Target, a shikimate kinase from Campylobacterales: MVVYDNVVLIGFMGSGKTSVGKVLARHLCKTFVDVDTVIEKEQNCSVSEIFADKGEEYFRSLEQKCINELTQNKGQVIATGGGLPIYSEISKKSLIIYIDADFDVILGRLPAKERAKRPLLHDESRAKGLFKERIGRYEELANFRVDANQSIPTFIHVALDYVLDQRVL

Starting binder, an antibody Fv: VH: EVKLVESGGGLVKPGGSLKLSCAASGFELRGFTMSWVRQTADKRLEWVASIPTRRHIRYSGSVKGRFTISRDIARNILYLQMSSLRSEDTAMYYCARRAKVYPYLDYWGQGTLVTVSA VL: DVVVTQTPLSLPVSLGDQASISCRSSQSLLRSNGRTFLEWYLQKPGQSPKLLIYKASNLASGVPDRFSGSGSGTDFTLKISRVEAEDLGVYYCFQSTHYPYTFGGGTKLEIK

This is the structural model for those sequences.
Amino acid sequence: MVVYDNVVLIGFMGSGKTSVGKVLARHLCKTFVDVDTVIEKEQNCSVSEIFADKGEEYFRSLEQKCINELTQNKGQVIATGGGLPIYSEISKKSLIIYIDADFDVILGRLPAKERAKRPLLHDESRAKGLFKERIGRYEELANFRVDANQSIPTFIHVALDYVLDQRVL
Amino acid sequence: EVKLVESGGGLVKPGGSLKLSCAASGFELRGFTMSWVRQTADKRLEWVASIPTRRHIRYSGSVKGRFTISRDIARNILYLQMSSLRSEDTAMYYCARRAKVYPYLDYWGQGTLVTVSA
Amino acid sequence: DVVVTQTPLSLPVSLGDQASISCRSSQSLLRSNGRTFLEWYLQKPGQSPKLLIYKASNLASGVPDRFSGSGSGTDFTLKISRVEAEDLGVYYCFQSTHYPYTFGGGTKLEIK
């Protein structure tokens, strides 16, 4: 019998991991956690400031430490940044759900104001290249892939039904 | 080792009903999307139905409204309830497992034969 | 529905020959994310189908490297560099990019 400690959401930036995670956590009566938010609170600065001040390698070490510490607990829905699954190991006791939205669907769902907050999306060709580089790793890690090209209510209900079929503490 | 064993096939008259079973071992059904695929006497293959969860089920147009895919997670058994059977439903019915994140079918059972004839 | 057409329907060969099987889709199987879900299956006599190739060109586990897959968009090819007796049977391509998922009509690889 496979039993999971936590639900962990992975996927590209703007795929809706945080919004989906909050809804899932509410329906499952579980704690919602966002890794980037935990890091920012612990470091008392933004992810961008950490990159600028101490570099990417340092930030990735914080990500690994954070996901290790979070997965010592149970009963959580954990949203990850798009890079975490690329550079960090996630506990095998995690039910990993890949929120799989096509690049152009991600762009179409983000209002102009939200796209402005994500400088990488200003260079769409570069962002699409990064998207293509990463999807293979997300596919490799996932226990389940949710087709997030469907309507938002529909694909959230698919993810919820899948989690309810599993044994998650 | 992954194993799928279909049963419940047989001879049935047009308009009749039949329930197929697929016993799975070596993995838990709850972790995978399961499918039925059928093969007619001319060797053509047709995807019939898939079940990713208890809901969000998909059917081919040829069987929608007449067939129901379901599963018993506790017993690790996949089902296909067939109703309003027609002669064109005559086929070998395979149970197949979808890969975790890709839509291809990585393991197939040996099949169970359904014959619909007056 | 997406129609998938295989050619030839029958492919007689001698052992050791190279074999090539074509699969043509009525719609592009290339998604905007660069992924293509086109599979090849082999059904040997008396057996159920078994996966050979996924995502057009990736060999499934345990499949000999004499098999290769290529193509994108609408045109796909399966090649066997040196046919062996164990390779005989019916080959199917399968598109799993668009619902409803559809199979090609099959290509029987057989001895001359």

The site was an acidic stretch of helices, strands and loops. The heavy chain sat against Asp161, Tyr162 and Asp165, with CDR-H3 beside Glu139, Ala142 and Arg145, while CDR-L1 faced Asp100, Phe131 and Ile135. Binder residues carry H: or L: for heavy or light chain, target residues have no prefix, and numbering is sequential along each chain. All structures and binding outcomes here were computed, not measured.

With H:Val101→Ala in CDR-H3, predicted affinity fell. The valine had packed against Glu139, Ala142 and Arg145 while its backbone hydrogen-bonded to Arg145. The alanine variant could not be placed reliably, but losing two methyl groups probably left that spot underfilled. The change was dropped.

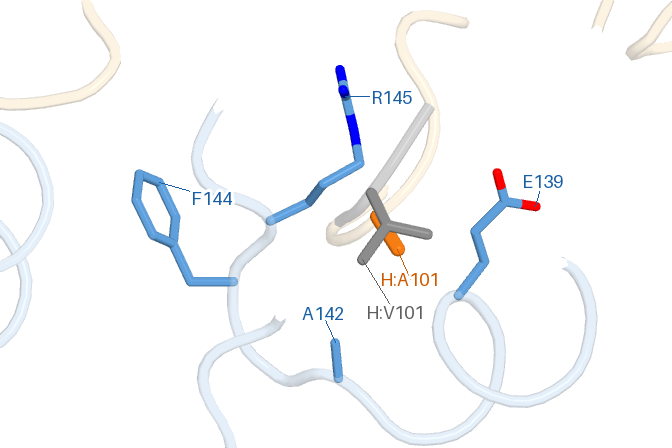
H:Val101→Ala beside Glu139, Ala142, Phe144 and Arg145, with the old side chain gray, the new one orange and target residues blue. The close-ups each come from a single predicted structure, whose polar contacts are dashed; some don't hold up in repeat predictions, and the text doesn't count them.

Modeling suggested that, upon H:Arg54→Thr in CDR-H2, the binder lost a great deal of affinity. The arginine had only grazed Asp165, and the variant had no dependable pose, so the contacts don't explain a loss this large. Positive charge near the acidic helix may have mattered. The arginine stayed.

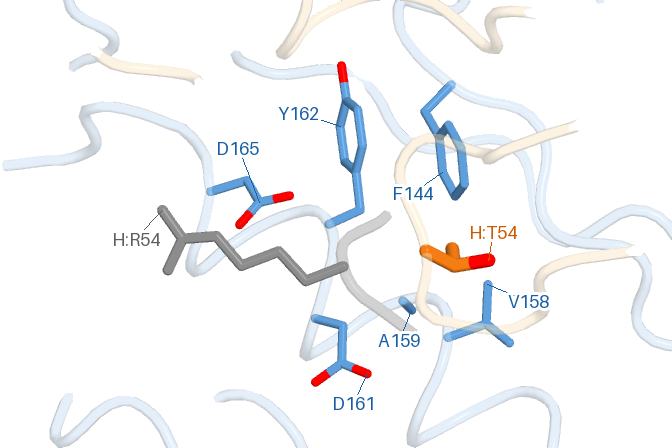
H:Arg54→Thr laid onto the earlier pose, near Asp161, Tyr162 and Asp165.

When L:Asn33→Ser was made in CDR-L1, predicted binding went up. The serine still packed against Phe131, as the asparagine had, and added a hydrogen bond to Asp102. Nearby, L:Arg31 gained a salt bridge to Asp147 and L:Arg35 one to Asp102, though the latter stopped packing against Glu139. The smaller side chain seems to have let the loop settle against the aspartates. This became the working design.

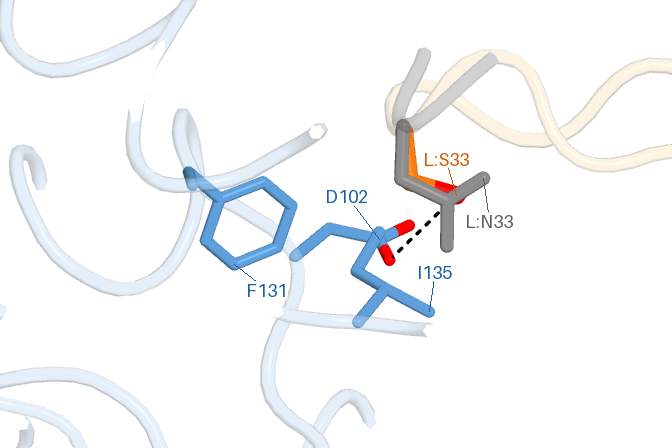
L:Asn33→Ser with Asp102, Phe131 and Ile135.

The variant pairing H:Arg30→Lys in CDR-H1 with L:Ser33→Asp showed a loss in computed affinity. The lysine kept the hydrogen bond to the Asp165 backbone, but the backbone bond to Gln166 disappeared. The aspartate packed against Phe131 and Ile135, yet put a negative charge beside Asp102, the serine's former partner. H:Arg54 gained a salt bridge to Asp165, while both recently gained CDR-L1 bridges were lost. Repulsion is a plausible cause, though the two changes can't be separated. Neither was kept.

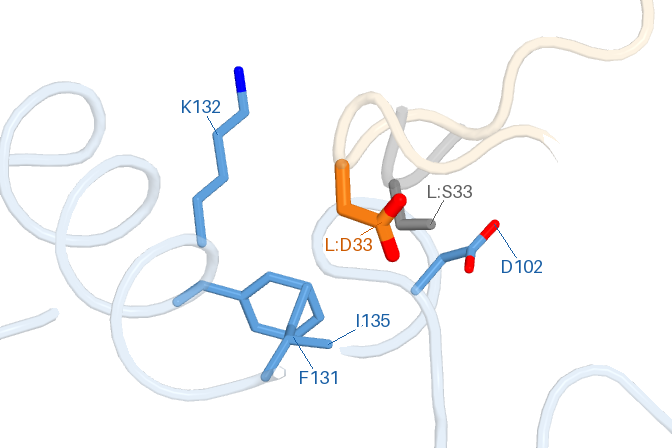
L:Ser33→Asp among Asp102, Phe131, Lys132 and Ile135.

For H:Thr53→Pro in CDR-H2, the predicted verdict was a badly impaired binder. The threonine had rested against Asp161, and the proline version found no convincing placement. Proline lacks a backbone NH and restricts the chain, so it may have distorted the loop. The threonine remained.

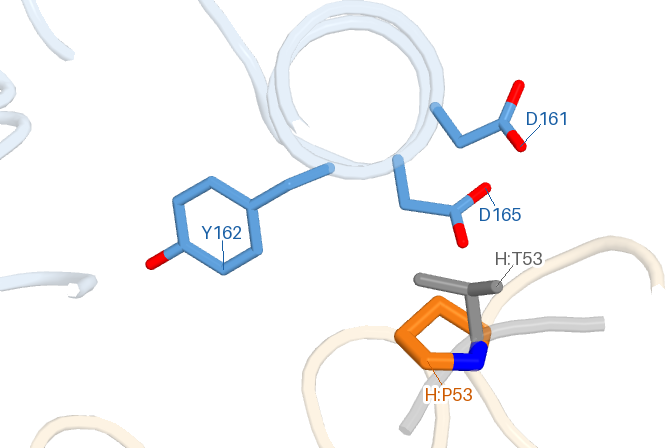
H:Thr53→Pro next to Asp161, Tyr162 and Asp165.

With the binder carrying H:Tyr102→Leu in CDR-H3 and L:Arg31→Thr in CDR-L1, expected affinity held about steady. The leucine packed against Glu139 without the tyrosine's hydrogen bond. The threonine made no lasting contact, giving up salt bridges to Asp102 and Asp147 but also removing a positive charge from beside Arg145. L:Arg35 lost its bridge to Asp102, while H:Arg54 gained one to Asp165 and L:Ser32 packed against Asp102. Gains and losses may have cancelled, and the working design was left alone.

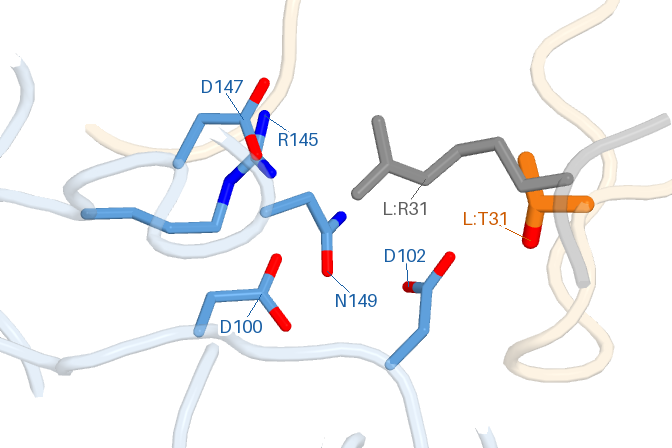
L:Arg31→Thr near Asp102, Arg145 and Asp147.

Modeling suggested that H:Arg30→Lys together with H:Lys100→Ile in CDR-H3 weakened binding sharply. H:Arg30 had hydrogen-bonded to Asp165 and Gln166, whereas H:Lys100 had only brushed the stretch from Ala142 to Arg145. No trustworthy complex emerged. The earlier variant with lysine at H:30 had suffered less, which casts suspicion on the isoleucine, but that variant had its own second change. Both changes were discarded.

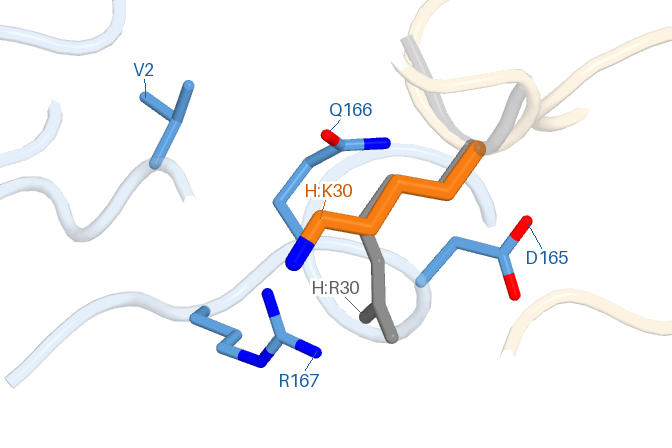
H:Arg30→Lys laid onto the earlier pose, by Asp165, Gln166 and Arg167.

When L:Ser33→Met was made alone, predicted binding went far down. Methionine might look like a good neighbor for Phe131, but it is much longer than serine and cannot donate a side-chain hydrogen bond to Asp102. With the pose uncertain, crowding and the lost bond are only likely explanations. The serine was retained.

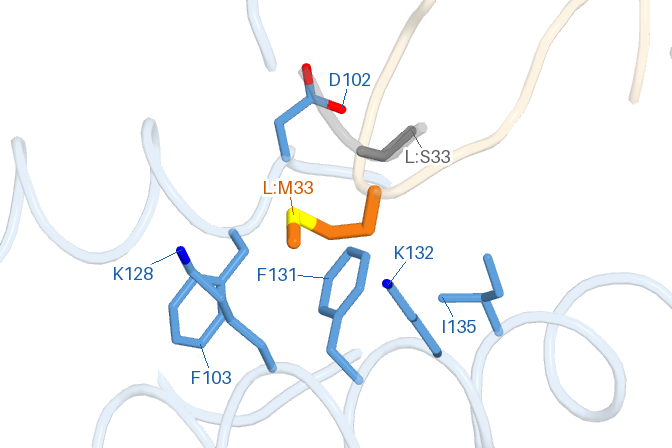
L:Ser33→Met surrounded by Asp102, Phe103, Phe131 and Ile135.

Variant L:Ser32→Leu, one position earlier in CDR-L1, showed a large loss in modeled affinity. This serine had also hydrogen-bonded to Asp102. The variant's position on the target was unresolved, but a bulky hydrocarbon would be a poor substitute for a hydroxyl beside a carboxylate. It was not adopted.

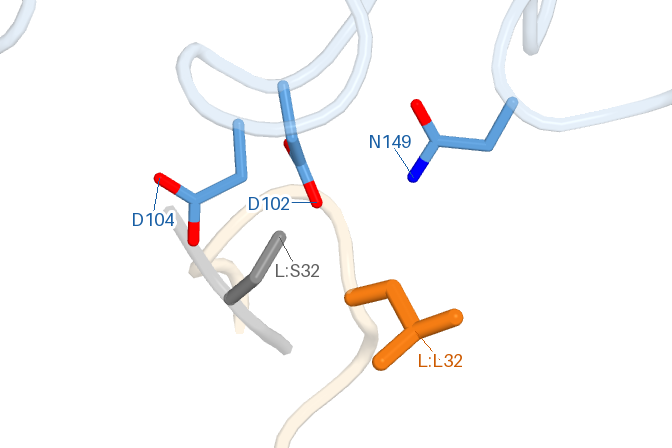
L:Ser32→Leu laid onto the earlier pose, facing Asp102, Asp104 and Asn149.

For H:Arg30→Ile with L:Ser33→Lys, the computed verdict was a much weaker binder, with no reliable pose. Isoleucine has no side-chain donor for the Asp165 backbone. Lysine offered a charge complementary to Asp102 but, like methionine, may have been too long for the space beside Phe131. Either could have been responsible, and neither went forward.

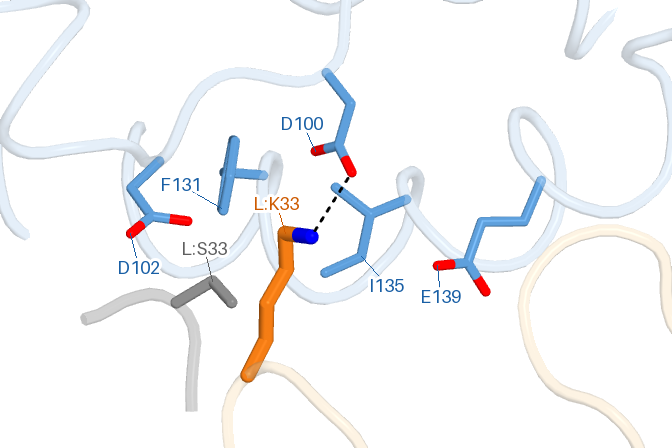
L:Ser33→Lys near Asp100, Asp102, Phe131 and Glu139.

Given H:Glu28→Lys in CDR-H1 and H:Lys100→Ile, the binder's predicted affinity fell steeply. The glutamate had hydrogen-bonded to the backbone of Met1 and Val2, and a lysine could not take over as an acceptor there. Like the previous variant with isoleucine at H:100, this one could not be positioned with confidence, but the isoleucine was never tested alone. The working design stood.

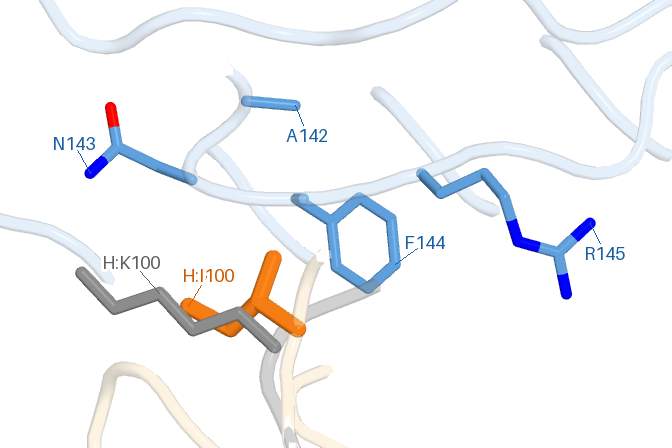
H:Lys100→Ile laid onto the earlier pose, along Ala142, Asn143, Phe144 and Arg145.

Modeling suggested that, upon H:Lys100→Asn and H:Tyr102→Gln, the binder gained affinity. Where the lysine had made only glancing contact, the asparagine packed against Phe144 and formed a backbone-to-backbone hydrogen bond with Arg145. The glutamine preserved the tyrosine's hydrogen bond to Glu139, without the packing. Elsewhere, H:Arg54 gained a salt bridge to Asp165, while hydrogen bonds from H:Arg30 to Gln166 and H:His56 to Asp161 were lost. Compact polar side chains may have let CDR-H3 lie closer to the strand, though the credit belongs to the pair. Both joined the working design.

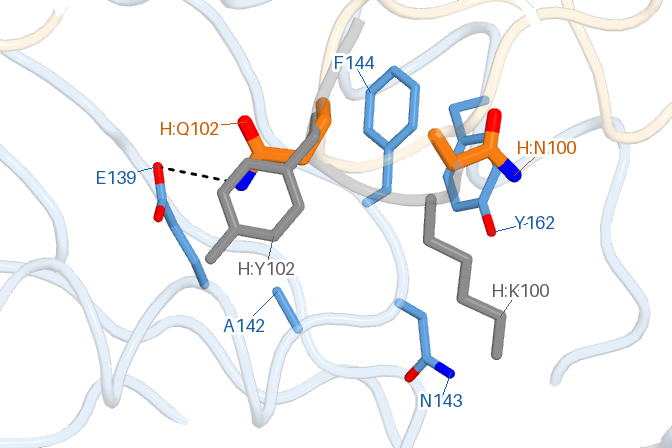
H:Lys100→Asn and H:Tyr102→Gln with Glu139, Ala142, Phe144 and Tyr162.

When L:Arg35→Tyr was made in CDR-L1, predicted binding dropped heavily. The arginine had formed salt bridges with Asp100, Asp102 and Glu139 and packed against Ile135, despite lying near Arg145. The variant gave no credible pose, presumably because a neutral ring could not balance that cluster of carboxylates. The change was rejected.

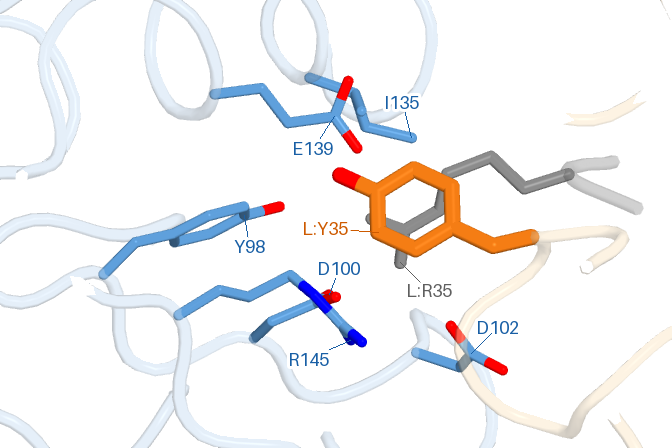
L:Arg35→Tyr laid onto the earlier pose, among Asp100, Asp102, Ile135 and Glu139.

Variant L:Arg35→Asn showed a large loss in computed affinity, also without a settled pose. Asparagine can donate hydrogen bonds, but it is short and uncharged. With both a large and a small neutral residue faring poorly, arginine's charge, probably helped by its reach, looked important. It stayed in place.

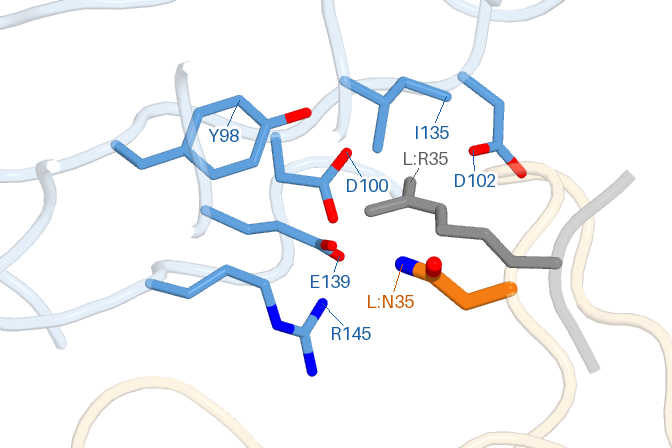
L:Arg35→Asn laid onto the earlier pose, with Asp100, Asp102, Glu139 and Arg145.

For H:Arg54→Tyr, the predicted verdict was an impaired binder. In the working design, the arginine packed against Asp161 and formed a salt bridge with Asp165; the tyrosine lay against Thr154 and His157 instead. H:Glu28 came to rest on Asp165 and L:Arg31 was no longer close to Arg145, but the bridges from H:Arg55 to Asp161 and framework H:Arg71 to Asp165 broke. As with threonine, removing the charge may have loosened the hold on this helix. The tyrosine was not kept.

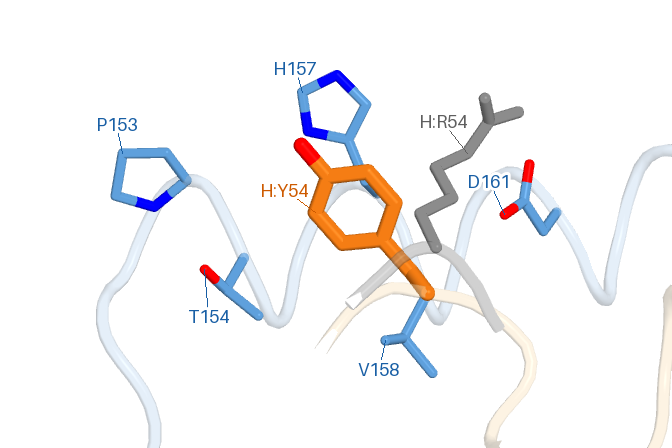
H:Arg54→Tyr near Thr154, His157 and Asp161, with the old binder laid onto the new pose.

With H:Pro52→Ile in CDR-H2, predicted affinity rose. The proline had made no consistent contact, whereas the isoleucine packed against Phe144. H:Arg30 recovered its backbone hydrogen bond to Gln166, although H:Asn100 lost its bond to Arg145. Covering the aromatic ring with a branched hydrophobic side chain is the likeliest benefit, and freeing the backbone from proline may have helped. The change was carried forward.

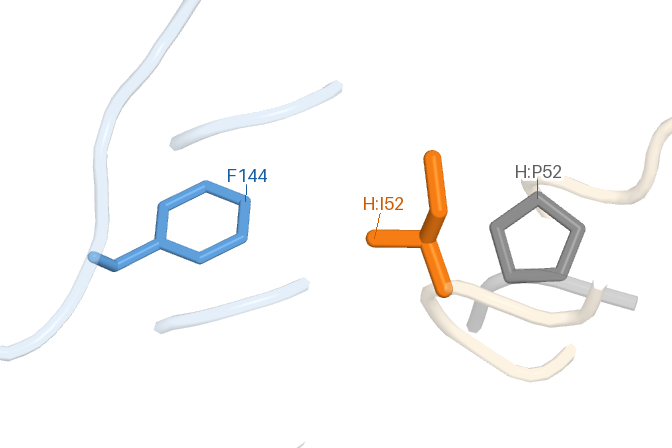
H:Pro52→Ile beside Phe144.

The best design overall combined L:Asn33→Ser, H:Lys100→Asn, H:Tyr102→Gln and H:Pro52→Ile. It was predicted to bind far better than the starting antibody, though its modeled interface was only moderately confident.

Final sequence: VH: EVKLVESGGGLVKPGGSLKLSCAASGFELRGFTMSWVRQTADKRLEWVASIITRRHIRYSGSVKGRFTISRDIARNILYLQMSSLRSEDTAMYYCARRANVQPYLDYWGQGTLVTVSA VL: DVVVTQTPLSLPVSLGDQASISCRSSQSLLRSSGRTFLEWYLQKPGQSPKLLIYKASNLASGVPDRFSGSGSGTDFTLKISRVEAEDLGVYYCFQSTHYPYTFGGGTKLEIK

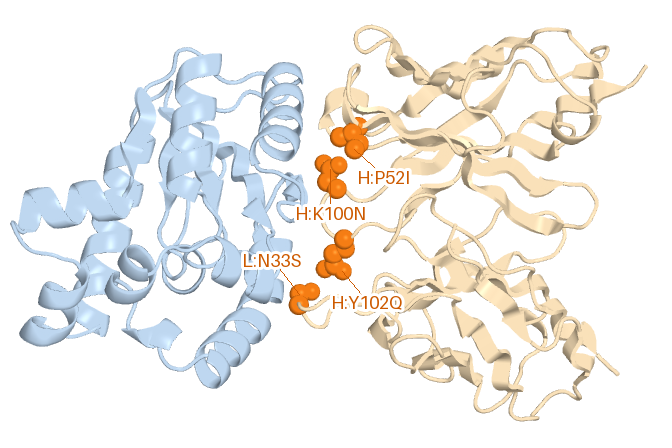
The whole final complex, with the target pale blue, the binder pale orange and side chains that differ from the start as orange spheres.

For this target, the predictions favored positive charge against two acidic patches, with close packing between them. At Asp100, Asp102 and Glu139, they favored arginine at L:35, supported by L:Lys55, and small hydroxyl side chains at L:32 and L:33, which in the final model met Asp102 and Asp104, and Phe131, respectively. At Asp161 and Asp165, the final model relied on H:Arg30, H:Thr53, H:Arg55, H:His56 and H:Arg71, and arginine was preferred at H:54 even though its contacts came and went. Around Phe144, the predictions favored branched hydrophobic residues at H:52 and H:101, along with asparagine at H:100, tested only together with glutamine at H:102. H:102 and L:31 appeared more forgiving.

The things to avoid, by the same predictions, were neutral replacements at L:35 or H:54, bulky hydrophobic residues at L:32 or L:33, proline at H:53 and alanine at H:101. Charged residues at L:33, isoleucine at H:100 and replacements at H:28 or H:30 also looked unfavorable, but only ever appeared in paired changes.